The target was glutaconyl-CoA decarboxylase subunit gamma.

Target sequence: MMKTYEVEVNGKVYAVKIKEVDEASFDNLSQSATPSSSSPASASTSGSGIAVNSPMPGKIVSVKVTVGQQVNAGDTLCVLEAMKMENEVVAPEDGTVREVLVSEGQSVDSGDVLLRL

Starting minibinder sequence: SDWEEAFVRFVMSLQNMARIIAKNLDSKKARELYRMYYDVINNPDLKPSKFGKEFLKFMRRVAKRFPEVEITVREVDN

This is the structural model for those sequences.
Amino acid sequence: MMKTYEVEVNGKVYAVKIKEVDEASFDNLSQSATPSSSSPASASTSGSGIAVNSPMPGKIVSVKVTVGQQVNAGDTLCVLEAMKMENEVVAPEDGTVREVLVSEGQSVDSGDVLLRL
Amino acid sequence: SDWEEAFVRFVMSLQNMARIIAKNLDSKKARELYRMYYDVINNPDLKPSKFGKEFLKFMRRVAKRFPEVEITVREVDN
Repeated sequence: MMKTYEVEVNGKVYAVKIKEVDEASFDNLSQSATPSSSSPASASTSGSGIAVNSPMPGKIVSVKVTVGQQVNAGDTLCVLEAMKMENEVVAPEDGTVREVLVSEGQSVDSGDVLLRL
Repeated sequence: SDWEEAFVRFVMSLQNMARIIAKNLDSKKARELYRMYYDVINNPDLKPSKFGKEFLKFMRRVAKRFPEVEITVREVDN
């Protein structure tokens, strides 16, 4: 089911389409996460820095940054192709790229760490 | 899958709006806007049946936080 919104920003109008999926068909069938054991509650993220994760499965189209590069919030770090749509993965805050864990053409899954700031 | 397409469209829509709005903000405010964006897409309680509601919530929060940007959002259903 598609919902359409009109957004006006400083006098310019944009059309936004949001797809919604009925929970009844997914909550009962595909989510058997009853034990919440898919992520242990010991959230000891011992890693330092900020991990930038892929929000969805896809393929890395290009990587725009290298280790040691300083970035600002909103800077494009890489481009991810998902469902035939290109999405830019942007920095969530300012930092210096500490690790780049993916390469152009690499497939990634939801939650995979792409790089660290 | 329908879930993955819905999520990809949702993320893309939020990011596009954030990019458009950030062009009207200084770098400090742009950082805050992108944090708000990431907070929404990384929310573990996010549900595909509520993506429209979450989009409206995000747009209203941004409009309230950055009143110097004139933002209006409405649902078009007809």

All structures and effects on binding described here came from computation, and none was tested by experiment.

## Variant 1: positions 24 and 74

Mutating the binder's asparagine 24 to glutamine and arginine 74 to glutamate left predicted binding about level with the starting design, which remained the template, the best design so far. In helix 1, Gln24 preserved the hydrogen bond to target Asn10. On the binder's strand, Glu74 gave up the salt bridge to target Glu6 but still paired with it through the backbone, suggesting that the pairing mattered more than the charge.

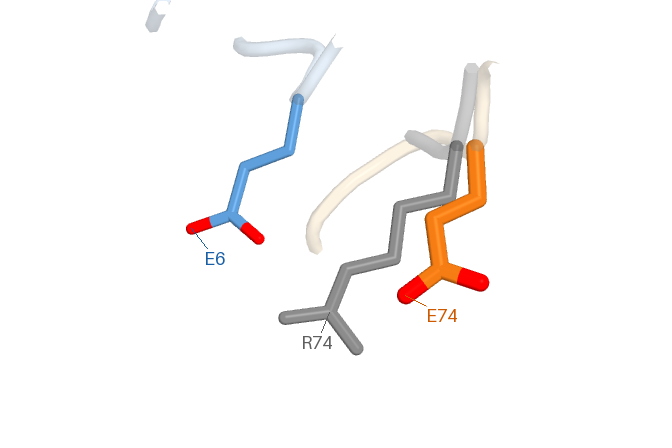
Arginine 74 to glutamate beside target Glu6, with the old side chain gray, the new one orange and target residues blue. The close-ups each come from a single predicted structure, whose polar contacts are dashed; a bond that most other predictions lack is treated as absent in the text.

## Variant 2: positions 11 and 53

With valine 11 changed to tyrosine and lysine 53 to glutamine, computed affinity held roughly steady, and the template stayed. From helix 1, Tyr11 reached beyond valine's partner, target Met56, to Pro55, Asn87 and the Glu88 backbone. Binder Met12 meanwhile lost target Met85, perhaps offsetting the gain. Position 53, in helix 3, only grazed the target with either side chain.

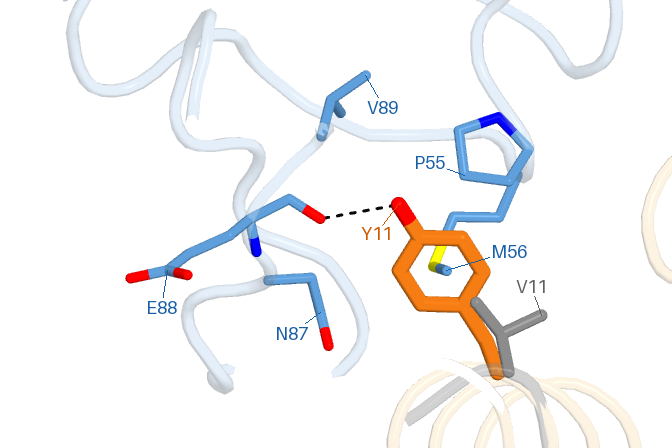
Valine 11 to tyrosine with target Pro55, Met56, Asn87 and Glu88.

## Variant 3: positions 15 and 50

The variant carrying glutamine 15 to asparagine and lysine 50 to arginine was predicted to engage the target about as strongly as the template, and was set aside. The shorter amide in helix 1 lost its packing against target Glu88 but still hydrogen-bonded to that residue's backbone. Loop position 50 remained peripheral, and binder Lys47 lost its salt bridge to target Glu23.

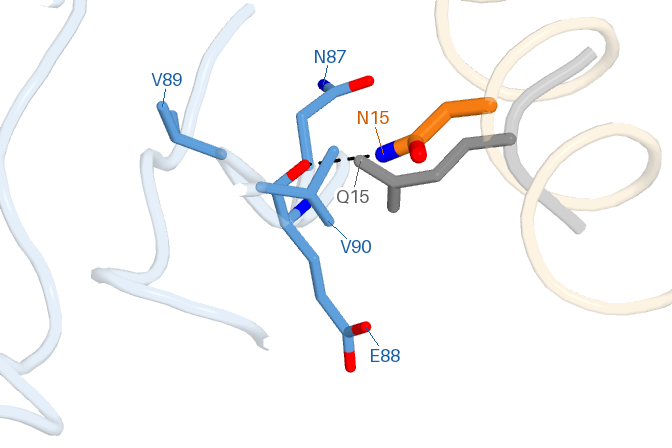
Glutamine 15 to asparagine near target Asn87, Glu88 and Val90.

## Variant 4: positions 12 and 16

Mutating methionine 12 to glutamine and asparagine 16 to arginine gave higher predicted binding strength, making this the new template. Both lay in helix 1. Gln12 still rested against target Met85, and added contact with Asn87 and a hydrogen bond to the Glu86 backbone. Asn16 had made no lasting contact, whereas Arg16 reached the backbone of target Ala15. Long polar side chains plausibly suited the exposed backbone of these target strands, though neither mutation was tried alone.

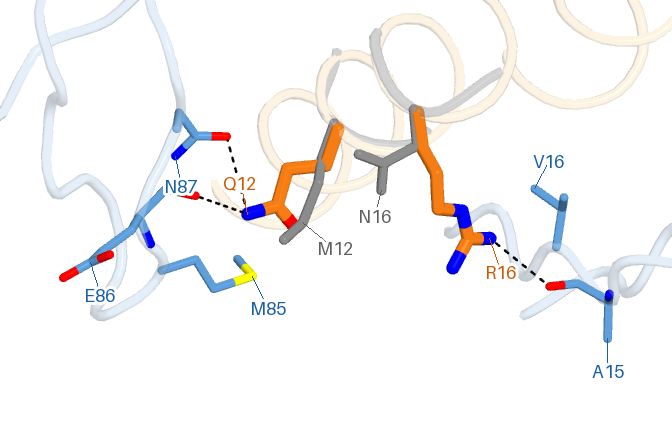
Methionine 12 to glutamine and asparagine 16 to arginine with target Ala15, Met85, Glu86 and Asn87.

## Variant 5: positions 6, 8, 31 and 55

With alanine 6 changed to methionine, valine 8 to tyrosine, arginine 31 to asparagine and phenylalanine 55 to tyrosine, modeled affinity fell, and the template stood. In helix 1, Met6 extended from target Lys19 to Glu20 and Val21, while Tyr8 left target Met83 and hydrogen-bonded to the backbone at Ala82 and Met85 through Asn87. Tyr55 in helix 3 kept phenylalanine's partners.

In helix 2, Asn31 reduced a salt bridge with target Asp94 to a hydrogen bond, and binder Asp2 lost its bridge to target Lys19. These losses, or the cost of burying hydroxyls, may have outweighed the new contacts.

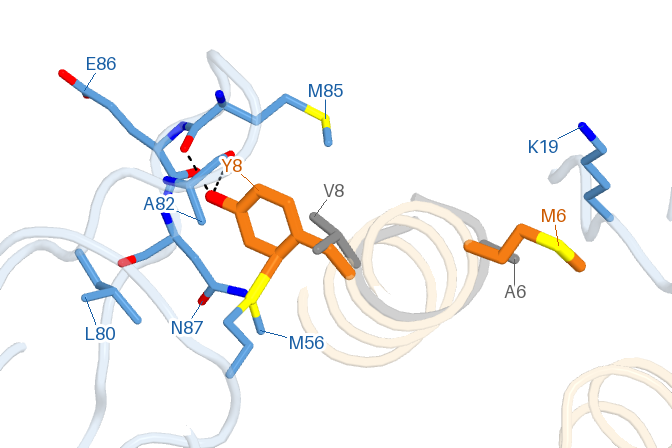
Valine 8 to tyrosine and alanine 6 to methionine with target Lys19, Met56, Ala82 and Met85 through Asn87.

## Variant 6: positions 4, 12, 35 and 55

The variant combining glutamate 4 to arginine, glutamine 12 to methionine, arginine 35 to valine and phenylalanine 55 to histidine was predicted to bind far less strongly than the template, and was dropped. Arg4 in helix 1 shifted from target Met83 to Pro57, Met12 forfeited the hydrogen bond to the target's Glu86 backbone, and Val35 in helix 2 abandoned a salt bridge to target Glu93.

His55 hydrogen-bonded to target Tyr5 but lost Val7. A smaller, polar ring probably suited the hydrophobic surface of target Val7, Val16 and Ile18 poorly, although any of the mutations could have contributed.

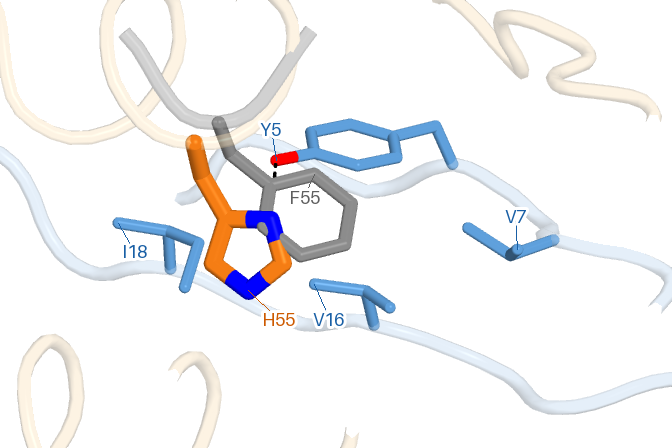
Phenylalanine 55 to histidine against target Tyr5, Val7, Val16 and Ile18.

## Variant 7: positions 45 and 75

Predicted binding for aspartate 45 to asparagine with glutamate 75 to leucine seemed level with the template, which was retained. Loop position 45 made no stable target contact either way. On the strand, Leu75 kept glutamate's contact with target Tyr5 and also met Lys3, so the acidic group appeared dispensable.

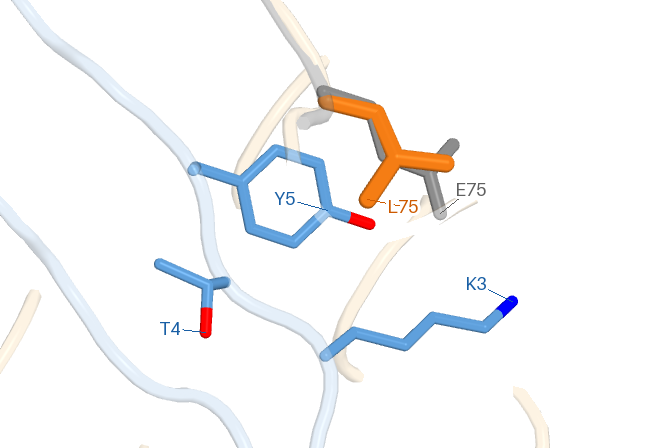
Glutamate 75 to leucine beside target Lys3, Thr4 and Tyr5.

## Variant 8: positions 3 and 47

With tryptophan 3 changed to leucine and lysine 47 to valine, computed affinity barely moved, and neither mutation was kept. Near the start of helix 1, Leu3 traded target Leu29 for Val21 and Phe26. In the loop, Val47 leaned on target Phe26 as lysine had. Smaller nonpolar groups seemed sufficient here.

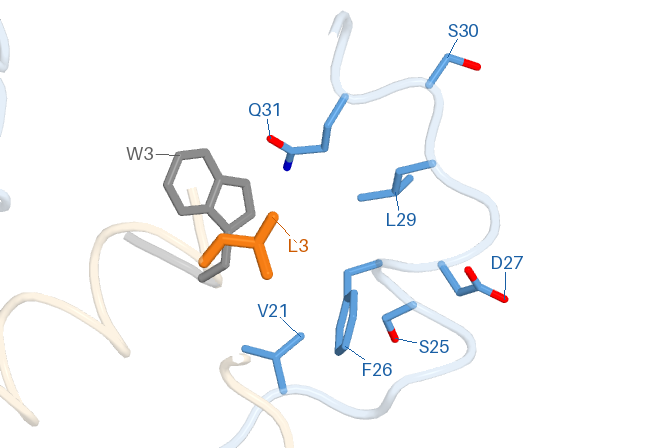
Tryptophan 3 to leucine near target Val21, Phe26 and Leu29.

## Variant 9: positions 70 and 74

The variant with glutamate 70 to aspartate and arginine 74 to threonine was modeled as binding about as strongly as the template, which stayed. Asp70, just before the strand, held target Asn10 through its backbone as before. Thr74 lost the side-chain contacts with target Glu6 but remained paired to it, again suggesting that the main chain did the work.

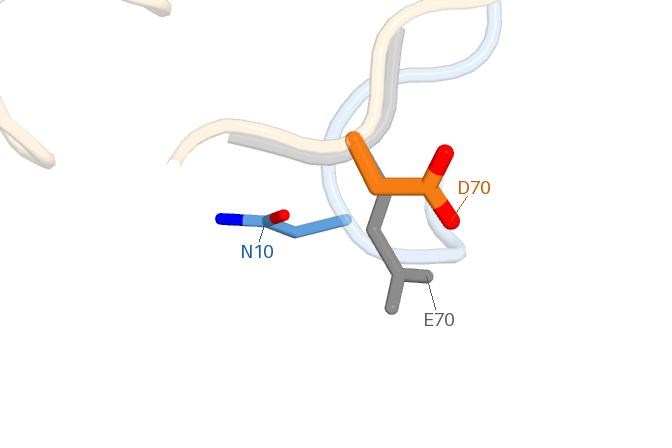
Glutamate 70 to aspartate beside target Asn10.

## Variant 10: positions 4 and 9

Mutating glutamate 4 to leucine and arginine 9 to isoleucine raised predicted binding strength, and both helix 1 mutations entered the template. Leu4 added target Pro57 to the existing contact with Met83. Ile9 lost target Met2 but stayed against Lys19 and Met85. Leucine likely matched its nonpolar neighbors better than a carboxylate, and removing arginine may have eased repulsion from target Lys19. Their separate contributions were unresolved.

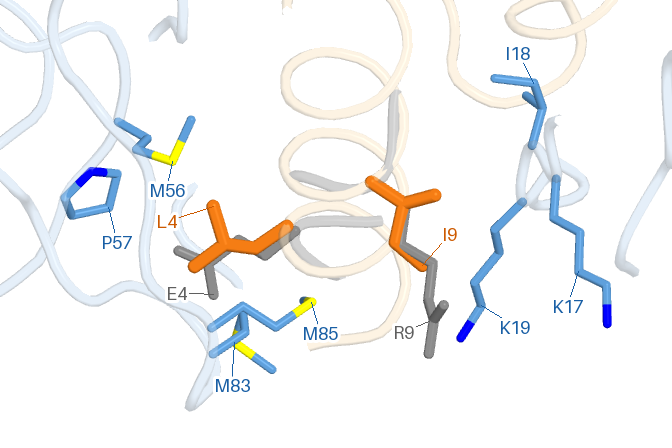
Arginine 9 to isoleucine and glutamate 4 to leucine with target Lys19, Pro57, Met83 and Met85.

## Variant 11: positions 3, 42, 47 and 70

With tryptophan 3 changed to proline, asparagine 42 to histidine, lysine 47 to arginine and glutamate 70 to lysine, modeled affinity rose, and this became the template. Pro3 settled against target Phe26, where tryptophan had lately only brushed Val21. In helix 2, His42 turned an idle position into one that touched target Pro55 and hydrogen-bonded to the Asn53 backbone. Binder Tyr38 also switched its hydrogen bond from target Val90 to that backbone.

Arg47 formed a salt bridge with target Glu23, which lysine had scarcely reached in the previous template, while Lys70 kept the backbone bonds to target Asn10. The new contacts offered plausible explanations, but no mutation was isolated.

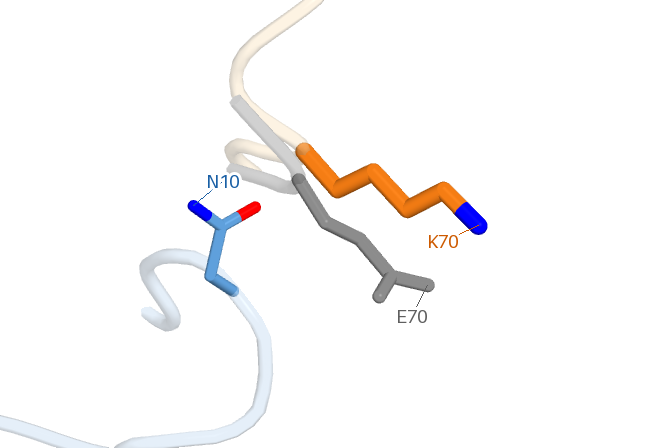
Glutamate 70 to lysine beside target Asn10.

## Variant 12: positions 8 and 40

The variant with valine 8 to alanine and valine 40 to methionine was predicted to engage the target about as strongly as the template, and was not adopted. Ala8 lost target Ala82 and Met83 but kept Met56 and Met85, which apparently sufficed. Binder Gln12 lost a hydrogen bond to target Asn87. Position 40, in helix 2, had no steady target partner before or after.

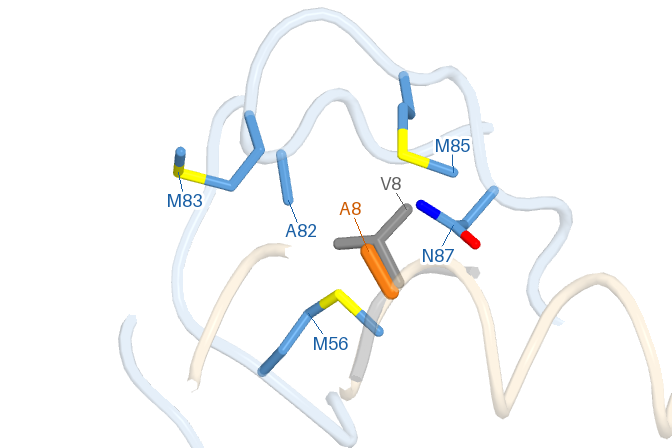
Valine 8 to alanine among target Met56, Ala82, Met83 and Met85.

## Variant 13: positions 15 and 73

Predicted binding for glutamine 15 to arginine with valine 73 to aspartate was lower than for the template, so both were discarded. Arg15 exchanged a hydrogen bond to the target's Glu88 backbone for a salt bridge with its side chain. On the strand, Asp73 largely lost valine's contact with target Val7, and a charge beside that hydrophobic residue was a plausible liability. Binder Arg47 also lost its bridge to target Glu23, so the cause remained uncertain.

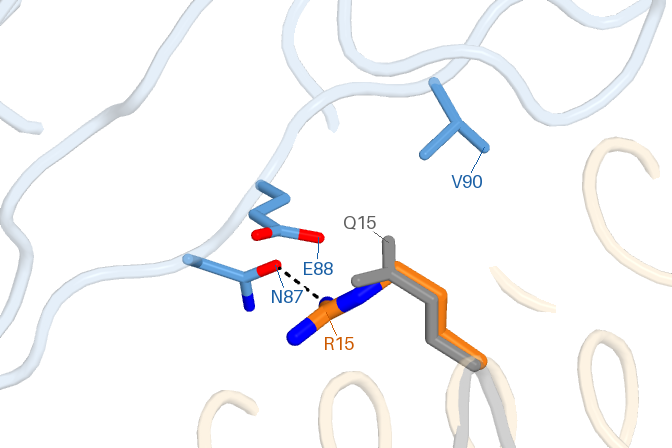
Glutamine 15 to arginine near target Asn87, Glu88 and Val90.

## Variant 14: positions 8 and 24

With valine 8 changed to alanine and asparagine 24 to lysine, computed affinity stayed about the same, as did the template. Ala8 again retained target Met56 and Met85. Lys24 gave up the hydrogen bond to target Asn10, and binder Ile20 slipped off target Val9, suggesting some tolerance at this end of helix 1.

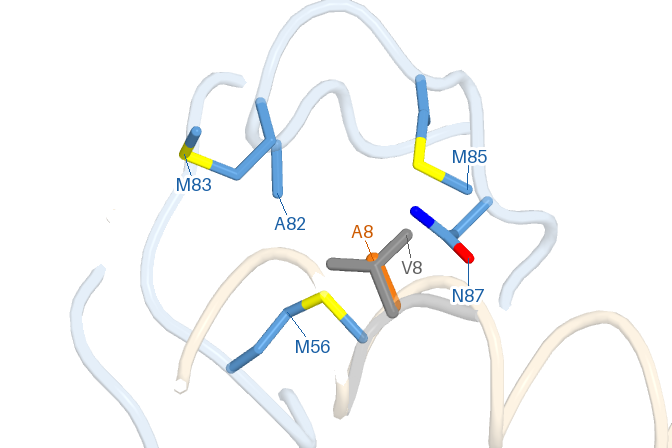
Valine 8 to alanine with target Met56, Ala82, Met83 and Met85.

## Variant 15: positions 5 and 76

The variant carrying glutamate 5 to glutamine and valine 76 to serine was predicted to bind much as the template did, and was left behind. In helix 1, Gln5 replaced the salt bridge to target Lys19 with a hydrogen bond and still touched Met83. Just past the strand, Ser76 preserved the backbone pairing with target Thr4 and the contact with Glu6. Keeping the same partners probably explained the tolerance.

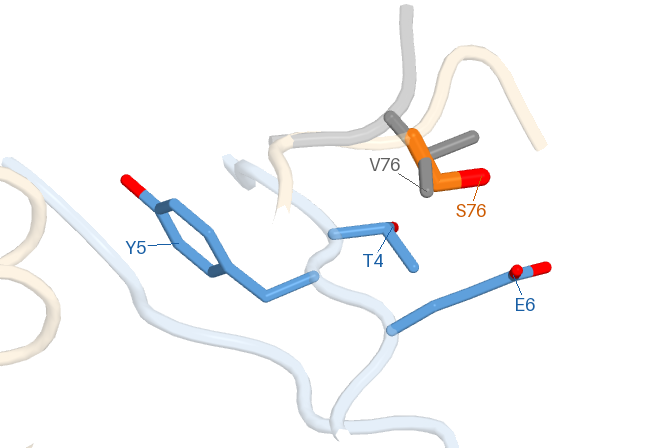
Valine 76 to serine beside target Thr4, Tyr5 and Glu6.

## Variant 16: positions 8 and 53

Modeled binding strength for valine 8 to alanine with lysine 53 to aspartate seemed level with the template, which remained in place. Ala8 shed the same contacts as before, while binder Pro3 and Leu4 lost target Phe26 and Pro57, respectively. Asp53 only skimmed target Tyr5 and Glu20, likely why reversing its charge mattered little.

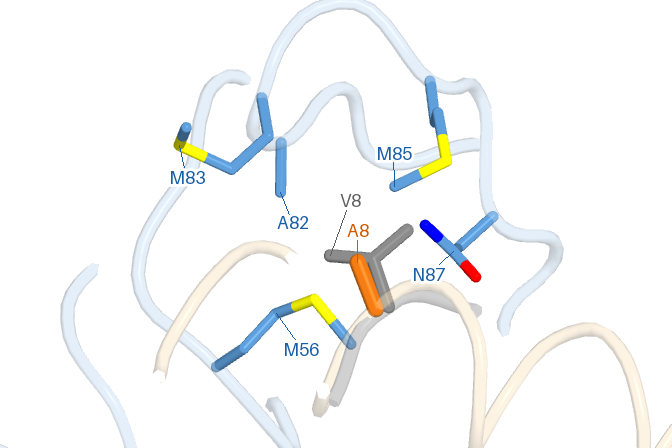
Valine 8 to alanine near target Met56, Ala82, Met83 and Met85.

## Variant 17: positions 31 and 41

With arginine 31 changed to tyrosine and isoleucine 41 to tyrosine, predicted affinity fell sharply, and the template was kept. Both lay in helix 2. Tyr31 still touched target Ala73 but moved from Asp94 to Glu93, removing a positive charge from an acidic loop. Tyr41 met target Pro55 as isoleucine had. Nearby, binder Tyr37 lost target Val90 and binder His42 lost its hydrogen bond to target Asn53. The bulky rings may have unseated the helix, though the contacts did not fully explain so large a drop.

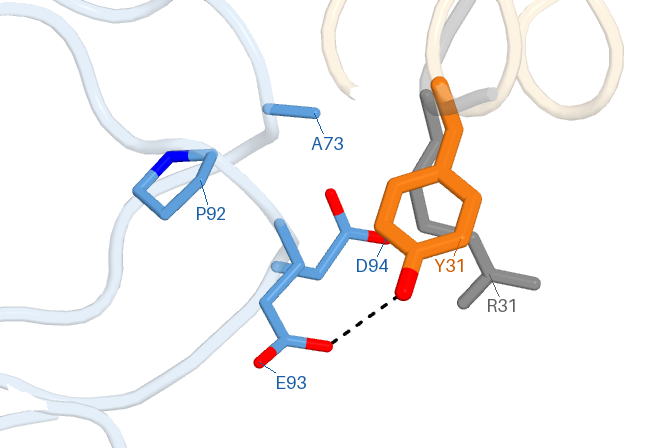
Arginine 31 to tyrosine near target Ala73, Glu93 and Asp94.

## Variant 18: positions 8 and 75

The variant pairing valine 8 to alanine with glutamate 75 to leucine was computed to engage the target about as strongly as the template, and did not replace it. Ala8 again touched only target Met56 and Met85, and Leu75 again added target Lys3 to Tyr5. Both mutations had been tolerated in other combinations, and together they offered no evident advantage.

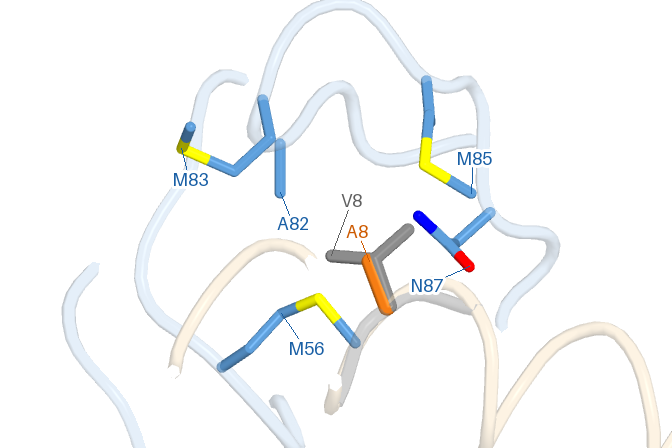
Valine 8 to alanine beside target Met56, Ala82, Met83 and Met85.

## Variant 19: positions 6, 13, 24 and 42

Mutating alanine 6 to aspartate, serine 13 to tyrosine, asparagine 24 to histidine and histidine 42 to glutamine lowered predicted binding, and the template stood. Asp6 stayed against target Lys19, but binder Glu5 and Ile9 lost their respective salt bridge and packing there. In helix 1, Tyr13 lay against target Val16 and Lys17 without serine's hydrogen bond to the Lys17 backbone. His24 still bonded to target Asn10, whereas Gln42 lost both target Asn53 and Pro55. The lost backbone bonds were plausible causes, though not separable from the other changes.

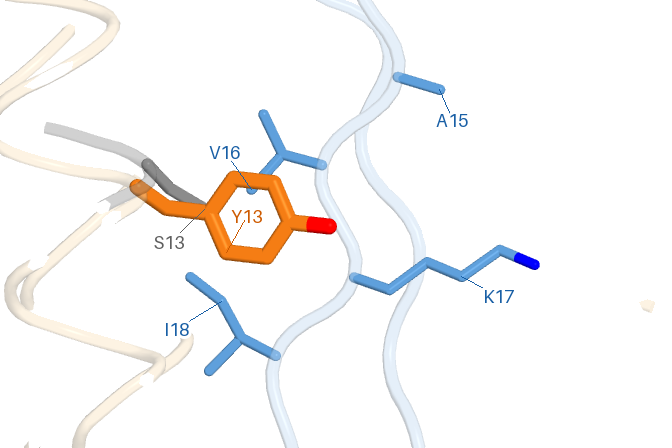
Serine 13 to tyrosine beside target Ala15, Val16, Lys17 and Ile18.

## The final design

Variant 11, which also carried the mutations of variants 4 and 10, was the best overall. It was predicted to bind far better than the starting design, with a confidently modeled interface.

Final sequence: SDPLEAFVIFVQSLQRMARIIAKNLDSKKARELYRMYYDVIHNPDLRPSKFGKEFLKFMRRVAKRFPEVKITVREVDN

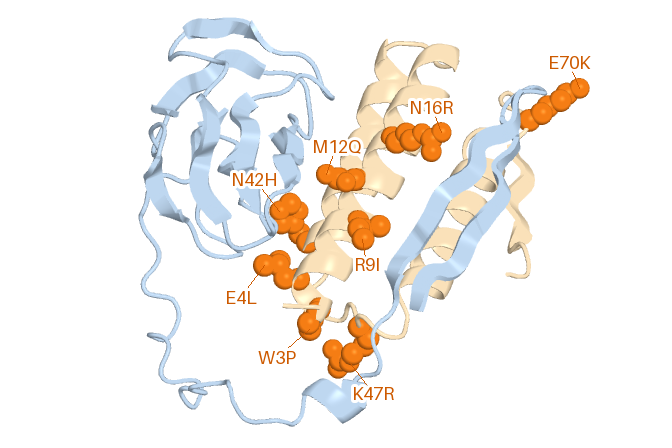
The whole final complex, with the target pale blue, the binder pale orange and side chains that differ from the start as orange spheres.

The predictions favored nonpolar binder residues against the target's hydrophobic patches: Leu4, Phe7, Val8 and Val11 around target Pro55 to Pro57, Met83 and Met85, and Met17, Ile20, Phe55 and Val73 on the sheet bearing target Val7, Val9, Tyr14 and Val16. Position 8 also accepted alanine. Along the target strand from Thr4 to Asn10, backbone pairing seemed to matter more than the side chains at binder positions 70, 74 and 76.

They also favored hydrogen-bonding side chains that reached exposed target backbone, as binder Gln12, Ser13, Gln15, Arg16, Tyr38 and His42 did. The best design set binder Arg19, Arg31, Arg35 and Arg47 against target Glu88, Asp94, Glu93 and Glu23, respectively, and binder Asp2 and Glu5 against target Lys19.

With the caveat that every weaker variant carried several mutations, the predictions argued against polar substitutions at binder positions 55 and 73, removing the arginines at 31 and 35, and placing tyrosine at 8, 13 or 41. Extra contacts alone did not reliably improve predicted binding.